Tuning a minibinder against a nucleotidyl transferase domain

The target is a polymerase nucleotidyl transferase domain-containing protein.

Target sequence: MAEESIIKTVKQYLKELLKAGIPVKFGIMFGSHARNQQHKWSDIDLLVISSLYDELYSREDINLLWRTAARTDSRIEPIPVGVNRWKNDDVSTIIETARRDGILIKA

Starting binder sequence: MNQEQVLFYEALEDLYAARKAGNNKLALTVIREQWSMLLIGGVLPEMIPDIKETIDITEEIIENWKEAGIDTDQAKRVLARYKALYKKLTQ

Folding the sequences together gives this model.
């Protein structure tokens, strides 16, 4: 089970992304925090599910994820994932792992 | 190449520019961004030498920061991820 403080910081991060104009559907926290294997909460691996990433997107669209993480909680490692890829991708190991073991977090 | 692989190479140009400018903080930020592109986009065989170069640059950052007394934990964590990937790709 993920700790309350980690879920709270991820929720705040997703809210900041919404304020910045990214149409976030939800986040999926995976990796050590989802499996309760964290070493001092050093990284928060987070898929950011958004329709913005269903189309061609730019380095600037990615930079916004990272700038927002830096001012919210620099442990956050955001990964942009389109809504269609989240639903339909059966090739990416990380997406399959996140579907199986990840924790869905809404803003 | 898919979109994420293209974005990896666009970022690689920024990495080289940051390294040339001596901006290790920016370089590490770019290296962390590149990791997400590799996770989603996957790795073509021709990308492997560029991943190795990214590893080498990350090791340089760590060495420079050790000498300067700057915290290296974040850089070491991303390095470990890249090294694990590189080992998998080259076995």
């Amino acid at each position: 089970m993920a700790e309350e403080s980690i879920i709270k910081t991820v929720k705040q991060y997703l809210k900041e992304l919404l304020k910045a104009g990214i149409p976030v559907k939800f986040g999926i926290m995976f990796g050590s925090h989802a499996r309760n294997q964290q070493h001092k909460w050093s990284d928060i691996d987070l898929l950011v599910i958004s329709s913005l990433y269903d189309e061609l997107y730019s380095r600037e669209d990615i930079n916004l994820l990272w700038r927002t993480a830096a001012r919210t909680d620099s442990r956050i490692e955001p990964i942009p994932v389109g809504v269609n890829r989240w639903k339909n991708d059966d090739v990416s190991t990380i997406i399959e792992t996140a579907r199986r073991d990840g924790i869905l977090i809404k803003a | 190449m898919n979109q994420e692989q293209v974005l990896f190479y666009e970022a690689l140009e920024d990495l080289y520019a940051a390294r040339k400018a001596g901006n290790n903080k920016l370089a590490l930020t770019v290296i962390r961004e590149q990791w997400s592109m590799l996770l989603i986009g996957g790795v073509l065989p021709e990308m492997i030498p560029d991943i190795k170069e990214t590893i080498d640059i990350t090791e340089e950052i760590i060495e420079n920061w050790k000498e300067a007394g700057i915290d290296t934990d974040q850089a070491k964590r991303v390095l470990a991820r890249y090294k694990a990937l590189y080992k998998k790709l080259t076995q």

Every structure and every effect on binding described here comes from computation, not from experiment.

Q: On binder helix 2, Arg32 touches the target's Trp66, Ser74 and Glu77, while Ile40 rests on its Ile79, Arg85 and Ile95. Should R32W+I40T be considered a downgrade?

A: Yes, a large predicted downgrade, and the starting design remains the incumbent. The mutant has no reliably modelled complex, and neither substitution can be blamed alone.

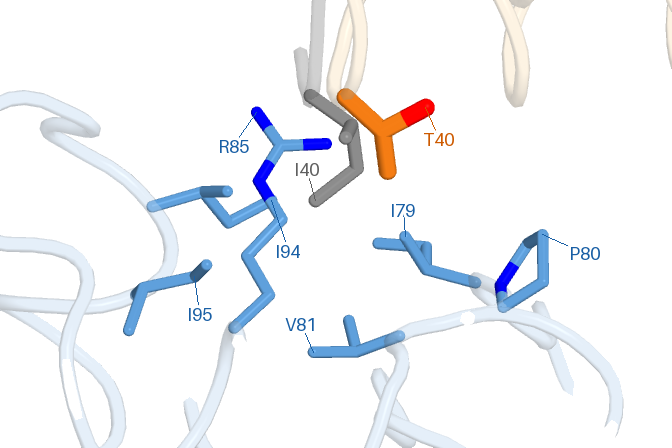
I40T is shown with the old side chain gray, the new one orange, and target Ile79, Pro80, Val81, Arg85, Ile94 and Ile95 blue. In every panel, a dashed line is a polar contact in that particular model; some don't hold up in repeat predictions, and the text doesn't count them.

Q: Gln74, on binder helix 4, only grazes target Ser74. After Q74R, does predicted binding go down?

A: No, it goes up, and this mutant becomes the incumbent. Arg74 forms a salt bridge with target Asp43 and a hydrogen bond to the Ser74 backbone. A long, positive side chain probably suits this acidic loop site.

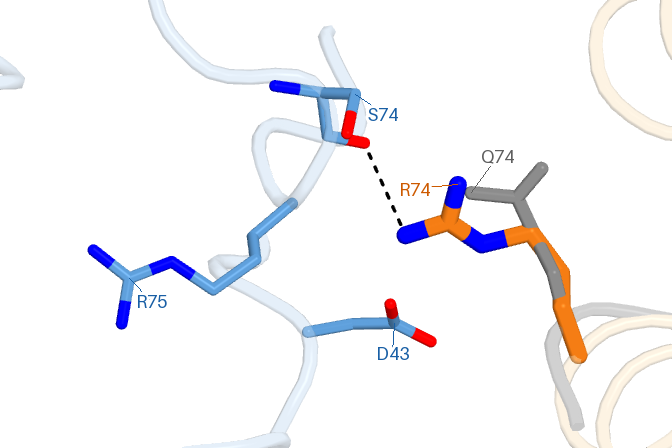
Q74R is shown with target Asp43, Ser74 and Arg75.

Q: The binder's Arg74 now holds target Asp43 and Ser74. Is R74N predicted to be affinity-enhancing, affinity-reducing or affinity-neutral?

A: Strongly affinity-reducing, so Arg74 stays. Asn74 makes no lasting contact with the target, likely because it lacks both reach and charge.

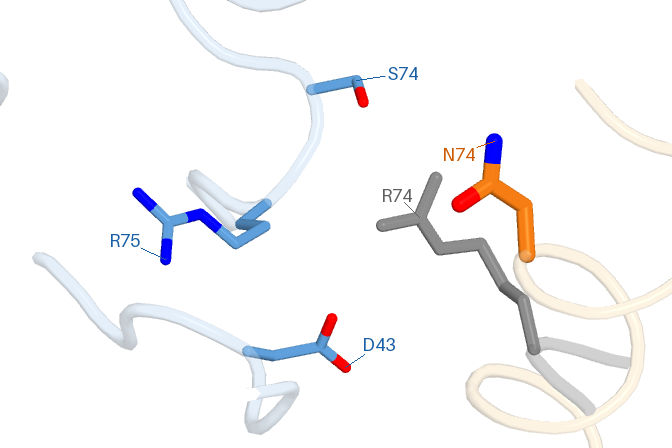
R74N is shown with target Asp43, Ser74 and Arg75.

Q: Leu7, on binder helix 1, lies against target Tyr57, Ser58 and Arg59. Does L7M reduce predicted binding?

A: Yes, it does, and Leu7 is kept. Methionine touches the same residues, while binder Met37 shifts from target Pro80 to Arg59. These contacts offer no clear explanation for the loss.

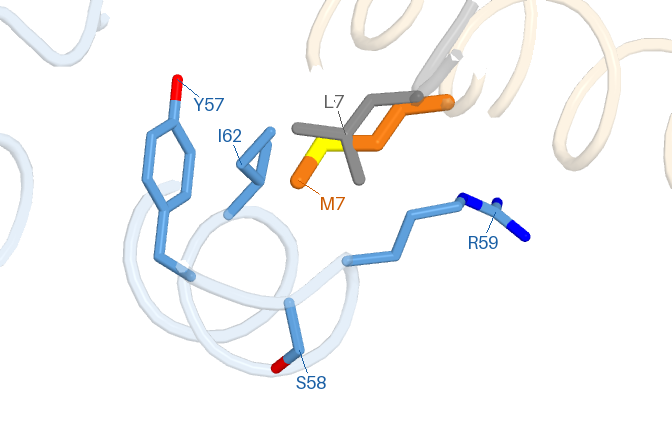
L7M appears beside target Tyr57, Ser58, Arg59 and Ile62.

Q: Val30, on binder helix 2, just brushes target Arg59. Does V30K favour binding or disfavour it?

A: It is predicted to favour it, and joins the incumbent. Lys30 hydrogen-bonds to target Asn63, which valine's side chain cannot do, and this may explain the gain. Other contacts shift too: binder Thr29 meets target Trp66, and binder Glu33 loses its salt bridge to target Arg59.

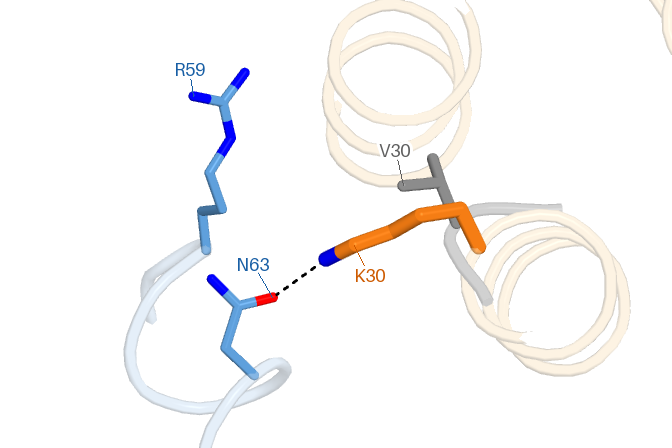
V30K appears beside target Arg59 and Asn63.

Q: Glu10, on binder helix 1, leans on target Arg59 and bonds to it through its backbone. Arg81, on helix 4, pairs with target Glu77. Is E10Q+R81Y a downgrade from the incumbent?

A: Yes, a predicted downgrade, and both are dropped. Gln10 keeps the old contacts, but Tyr81 merely skims target Asp43, and binder Arg32 loses a salt bridge to that aspartate. Position 81 is the likelier cause, though the pair does not isolate it.

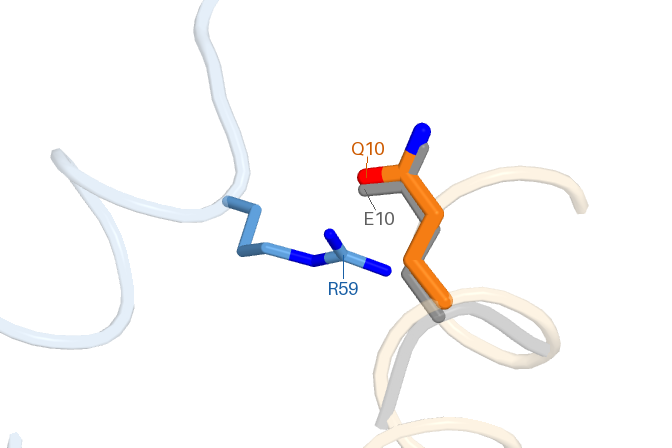
E10Q is drawn with target Arg59.

Q: Binder Arg32 forms salt bridges with target Asp43 and Glu77, lies on Trp66 and bonds to the Ser74 backbone. After R32Q, does predicted binding fall?

A: Yes, it falls sharply, so Arg32 stays. Gln32 retains only the Trp66 contact. A shorter, neutral amide apparently cannot replace a positive group shared between two acids.

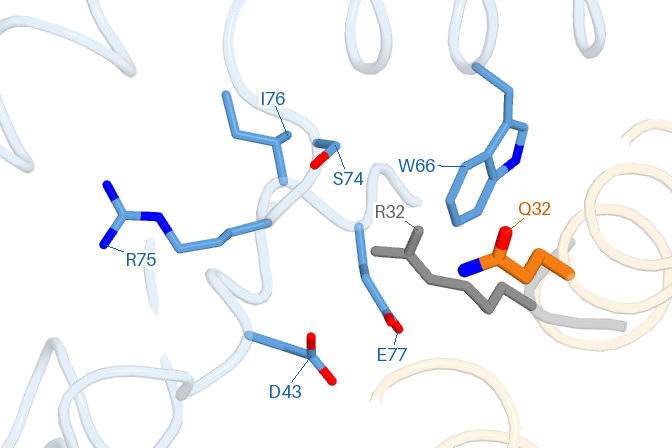
R32Q is drawn among target Asp43, Trp66, Ser74, Arg75, Ile76 and Glu77.

Q: Gln3, on binder helix 1, sits against target Leu56 and Tyr57 and hydrogen-bonds to the backbone of Glu55 and Tyr57. How should Q3V be categorised: affinity-enhancing, reducing or neutral?

A: Neutral in the prediction, and it is not adopted. Val3 keeps the packing without the hydrogen bonds, suggesting that those bonds add little overall.

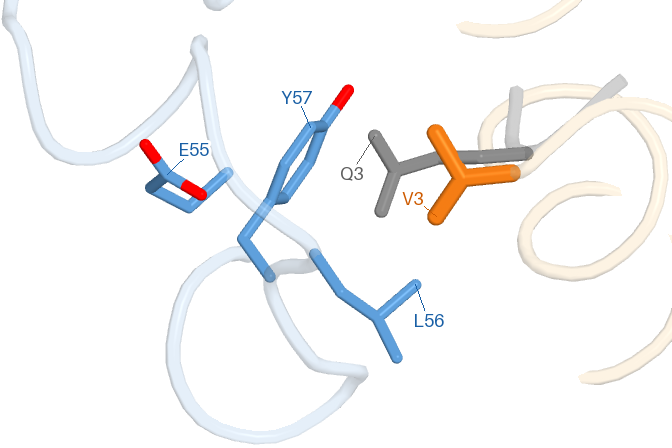
Q3V is shown with target Glu55, Leu56 and Tyr57.

Q: Binder Arg32 still engages target Asp43, Trp66, Ser74 and Glu77. Does R32N reduce predicted binding?

A: Yes, greatly, and the incumbent stands. The mutant cannot be placed on the target with confidence, so its contacts are unknown. As with glutamine, lost charge and length are the probable cause.

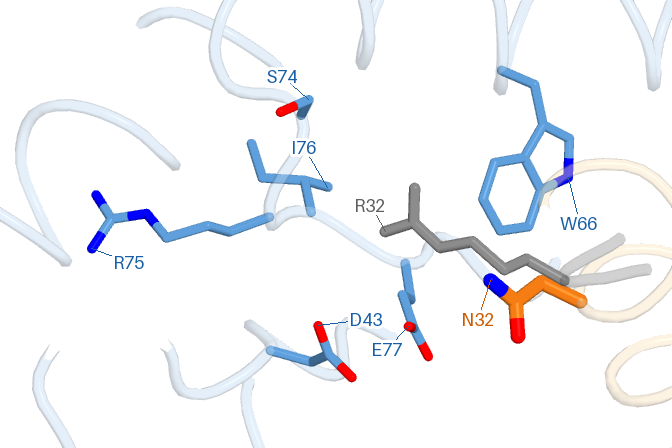
R32N is shown among target Asp43, Trp66, Ser74, Arg75, Ile76 and Glu77.

Q: Binder Arg74 pairs with target Asp43 and hydrogen-bonds to target Ser74. Does R74W favour binding or disfavour it?

A: It disfavours modelled binding and is set aside. Trp74 hydrogen-bonds to Asp43 and covers target Ser74 and Arg75, but neither it nor binder Arg77 now has a salt bridge to Asp43. Extra packing seems not to repay the lost charge pairing.

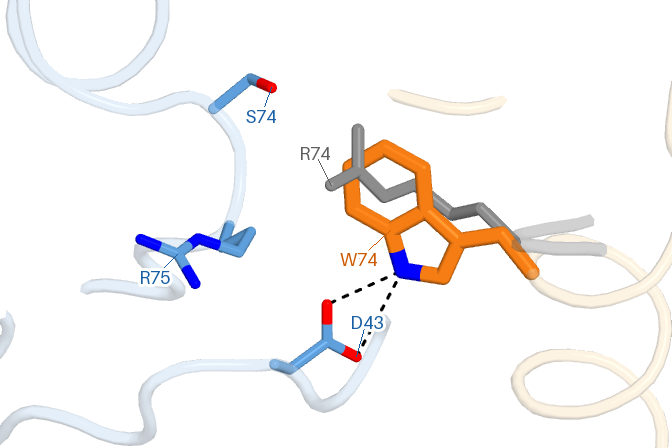
R74W appears beside target Asp43, Ser74 and Arg75.

Q: Binder Arg81 makes a salt bridge with target Glu77. Should R81M count as a downgrade?

A: Yes, a large computed downgrade, so Arg81 stays. Met81 finds no steady partner, and binder Arg32 again loses its bridge to target Asp43. Together with the tyrosine mutant, this suggests that a positive residue here also supports Arg32's contacts.

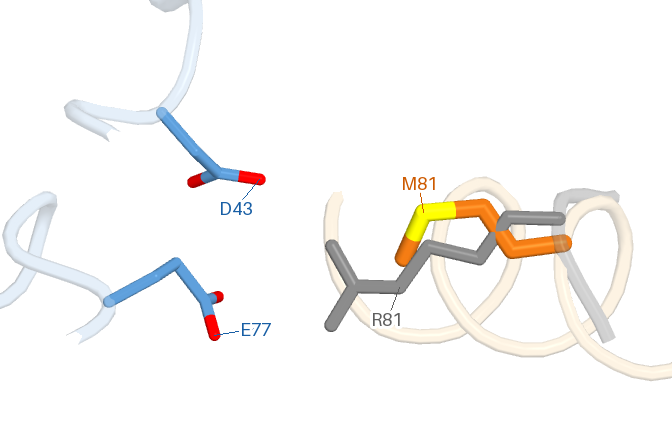
R81M appears beside target Asp43 and Glu77.

Q: On binder helix 2, Leu26 has no stable contact with the target, while Glu33 lies against target Ile62 and Trp66. After L26Q+E33Q, does predicted binding go down?

A: No, it rises, and both substitutions enter the incumbent. Gln33 keeps the packing and adds a hydrogen bond to target Asn63, while Gln26 stays off the interface. Binder Arg74 also regains its bond to the backbone of target Ser74. The added bonds may explain the gain, but neither substitution is tested alone.

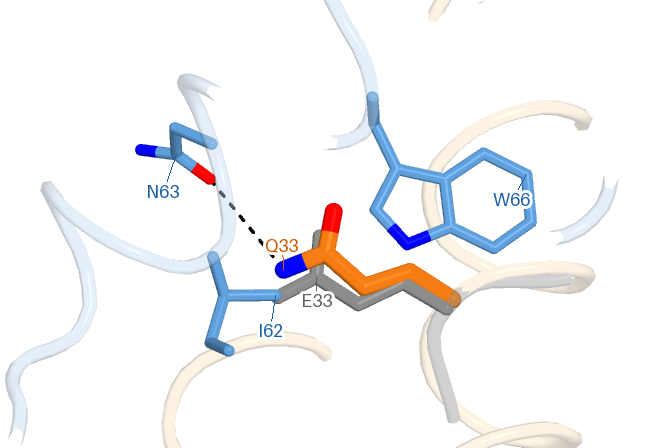
E33Q is drawn with target Ile62, Asn63 and Trp66.

Q: Asp14, on binder helix 1, forms a salt bridge with target Arg59. Is D14L expected to enhance affinity, reduce it or leave it alone?

A: To reduce it severely, so Asp14 stays. No trustworthy bound arrangement emerges. Leucine cannot pair with a charge, and the result suggests that this salt bridge is an anchor.

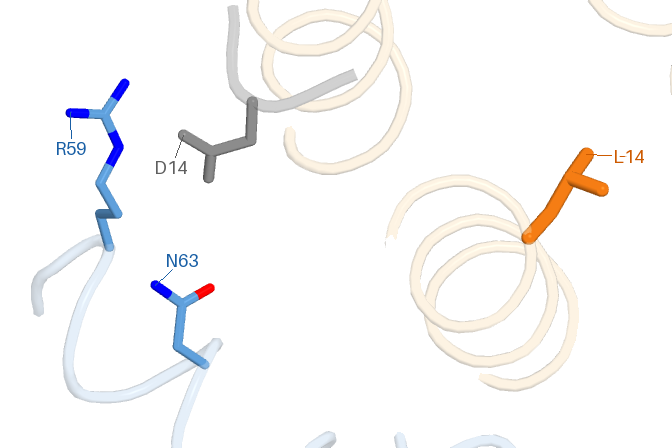
D14L, laid onto the earlier design's pose, is shown with target Arg59 and Asn63.

Q: Next door, binder Glu13 also pairs with target Arg59. Does E13T reduce binding?

A: No, predicted binding holds, and the incumbent is unchanged. Thr13 loses touch with the target, and binder Glu10 loses its backbone bond to Arg59. Two salt bridges to one arginine can apparently differ greatly in value.

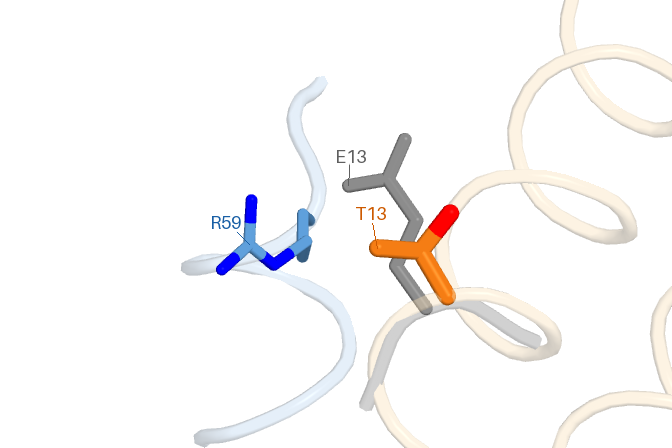
E13T is shown with target Arg59.

Q: Asp73, on binder helix 4, hardly reaches target Trp41. Does D73M favour predicted binding or disfavour it?

A: Neither, it seems, and Asp73 remains. Met73 does settle against Trp41, but this added contact with a target loop brings no evident benefit.

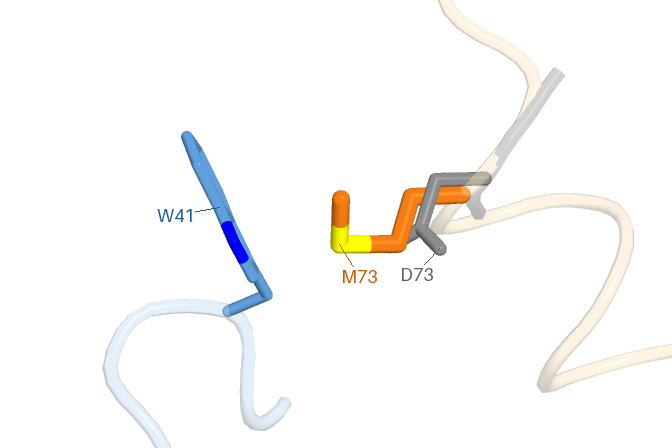
D73M is shown with target Trp41.

Q: Binder Ile40 nestles against target Ile79, Arg85 and Ile95, and its backbone bonds to Arg85. Is I40V a downgrade from the incumbent?

A: Yes, a predicted downgrade, so Ile40 is kept. Val40 touches only Arg85. One carbon smaller, it probably falls short of the two target isoleucines, and new packing by binder Ser36 and Leu39 does not make up the difference.

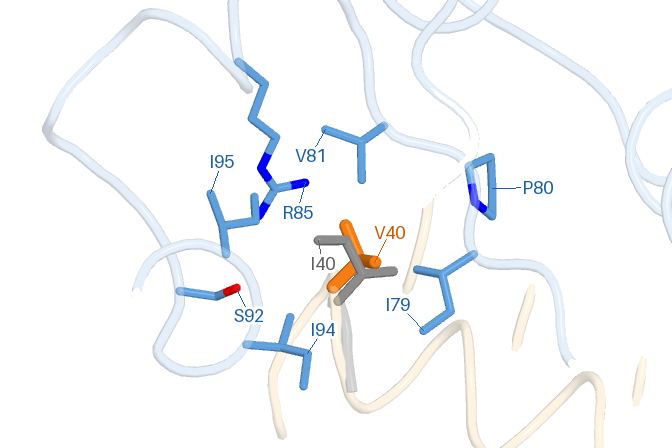
I40V is drawn among target Ile79, Pro80, Val81, Arg85, Ser92, Ile94 and Ile95.

Q: Binder Lys30 and Gln33 both hydrogen-bond to target Asn63, and Gln33 also rests on target Ile62 and Trp66. After K30T+Q33E, does predicted binding drop?

A: Yes, it drops, and neither is carried forward. Thr30 only grazes target Arg59, while Glu33 keeps its packing and gains a salt bridge to Arg59. Both bonds to Asn63 vanish, as do binder Glu10's contacts with Arg59, which plausibly outweighs the new bridge.

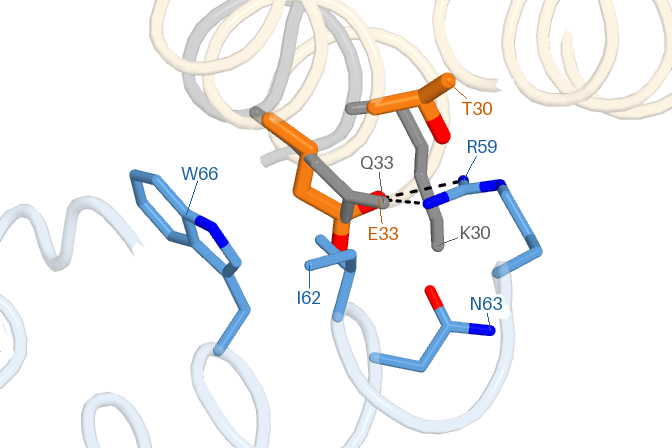
K30T+Q33E is drawn with target Arg59, Ile62, Asn63 and Trp66.

Q: Binder Arg74 engages target Asp43 and Ser74, and binder Arg81 pairs with target Glu77. Is R74Q+R81K affinity-enhancing, affinity-reducing or affinity-neutral?

A: Affinity-neutral as computed, so both arginines stay. Gln74 keeps only the bond to the Ser74 backbone, but Lys81 bridges both Asp43 and Glu77. The lysine may be replacing the charge pairing lost at position 74.

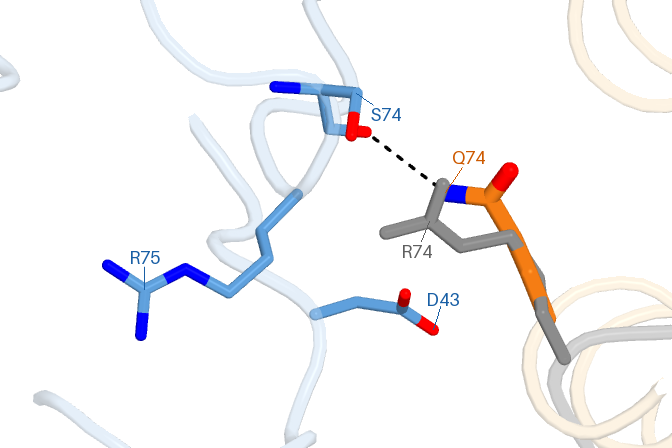
R74Q appears beside target Asp43, Ser74 and Arg75.

Q: Binder Glu13 still has its salt bridge to target Arg59. Does E13D reduce binding?

A: No, predicted binding stays level, and Glu13 is retained. The shorter Asp13 scarcely meets Arg59, which agrees with the threonine mutant that this bridge is probably dispensable.

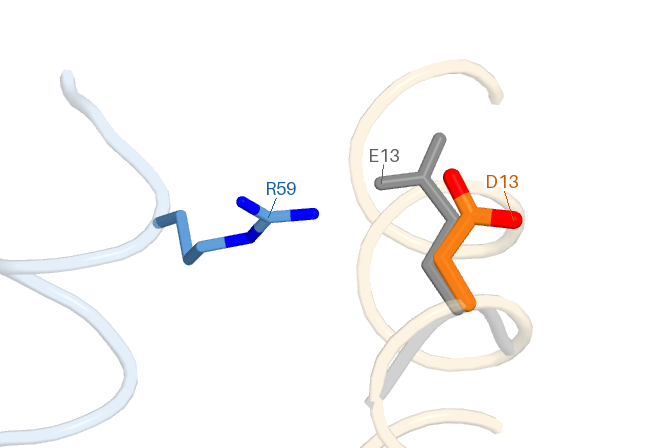
E13D appears beside target Arg59.

The best design overall carries L26Q+V30K+E33Q+Q74R. It is predicted to bind far better than the starting design, and its interface is modelled with confidence.

Final binder sequence: MNQEQVLFYEALEDLYAARKAGNNKQALTKIRQQWSMLLIGGVLPEMIPDIKETIDITEEIIENWKEAGIDTDRAKRVLARYKALYKKLTQ

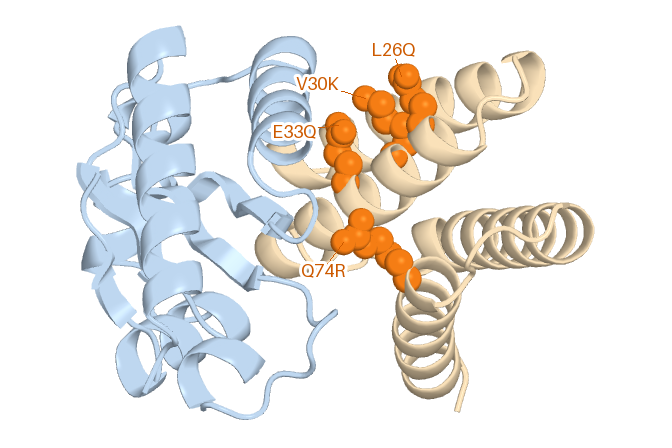
The whole final complex is shown with the target pale blue, the binder pale orange, and side chains that differ from the start as orange spheres.

The predictions favour long, positive side chains facing the target's Asp43 and Glu77. Every mutant lacking binder Arg32 fares far worse, and uncharged replacements at binder position 81 do poorly. Arginine is favoured at binder position 74, although glutamine is tolerated there alongside Lys81.

At target Arg59, the predictions favour keeping binder Asp14, whereas position 13 is forgiving. Target Asn63 appears best served by hydrogen-bonding partners, here binder Lys30 and Gln33. Hydrophobic fit seems to matter as well: isoleucine beats valine at binder position 40, against target Ile79 and Ile95, and leucine beats methionine at binder position 7, by target Tyr57. Binder positions 3 and 73 each accept a hydrophobic substitution without benefit.

On these predictions, the changes to avoid are neutralising binder positions 14, 32 or 81, shortening Ile40, giving up both hydrogen bonds to target Asn63, and trading binder Arg74 for a short amide or a bulky aromatic ring.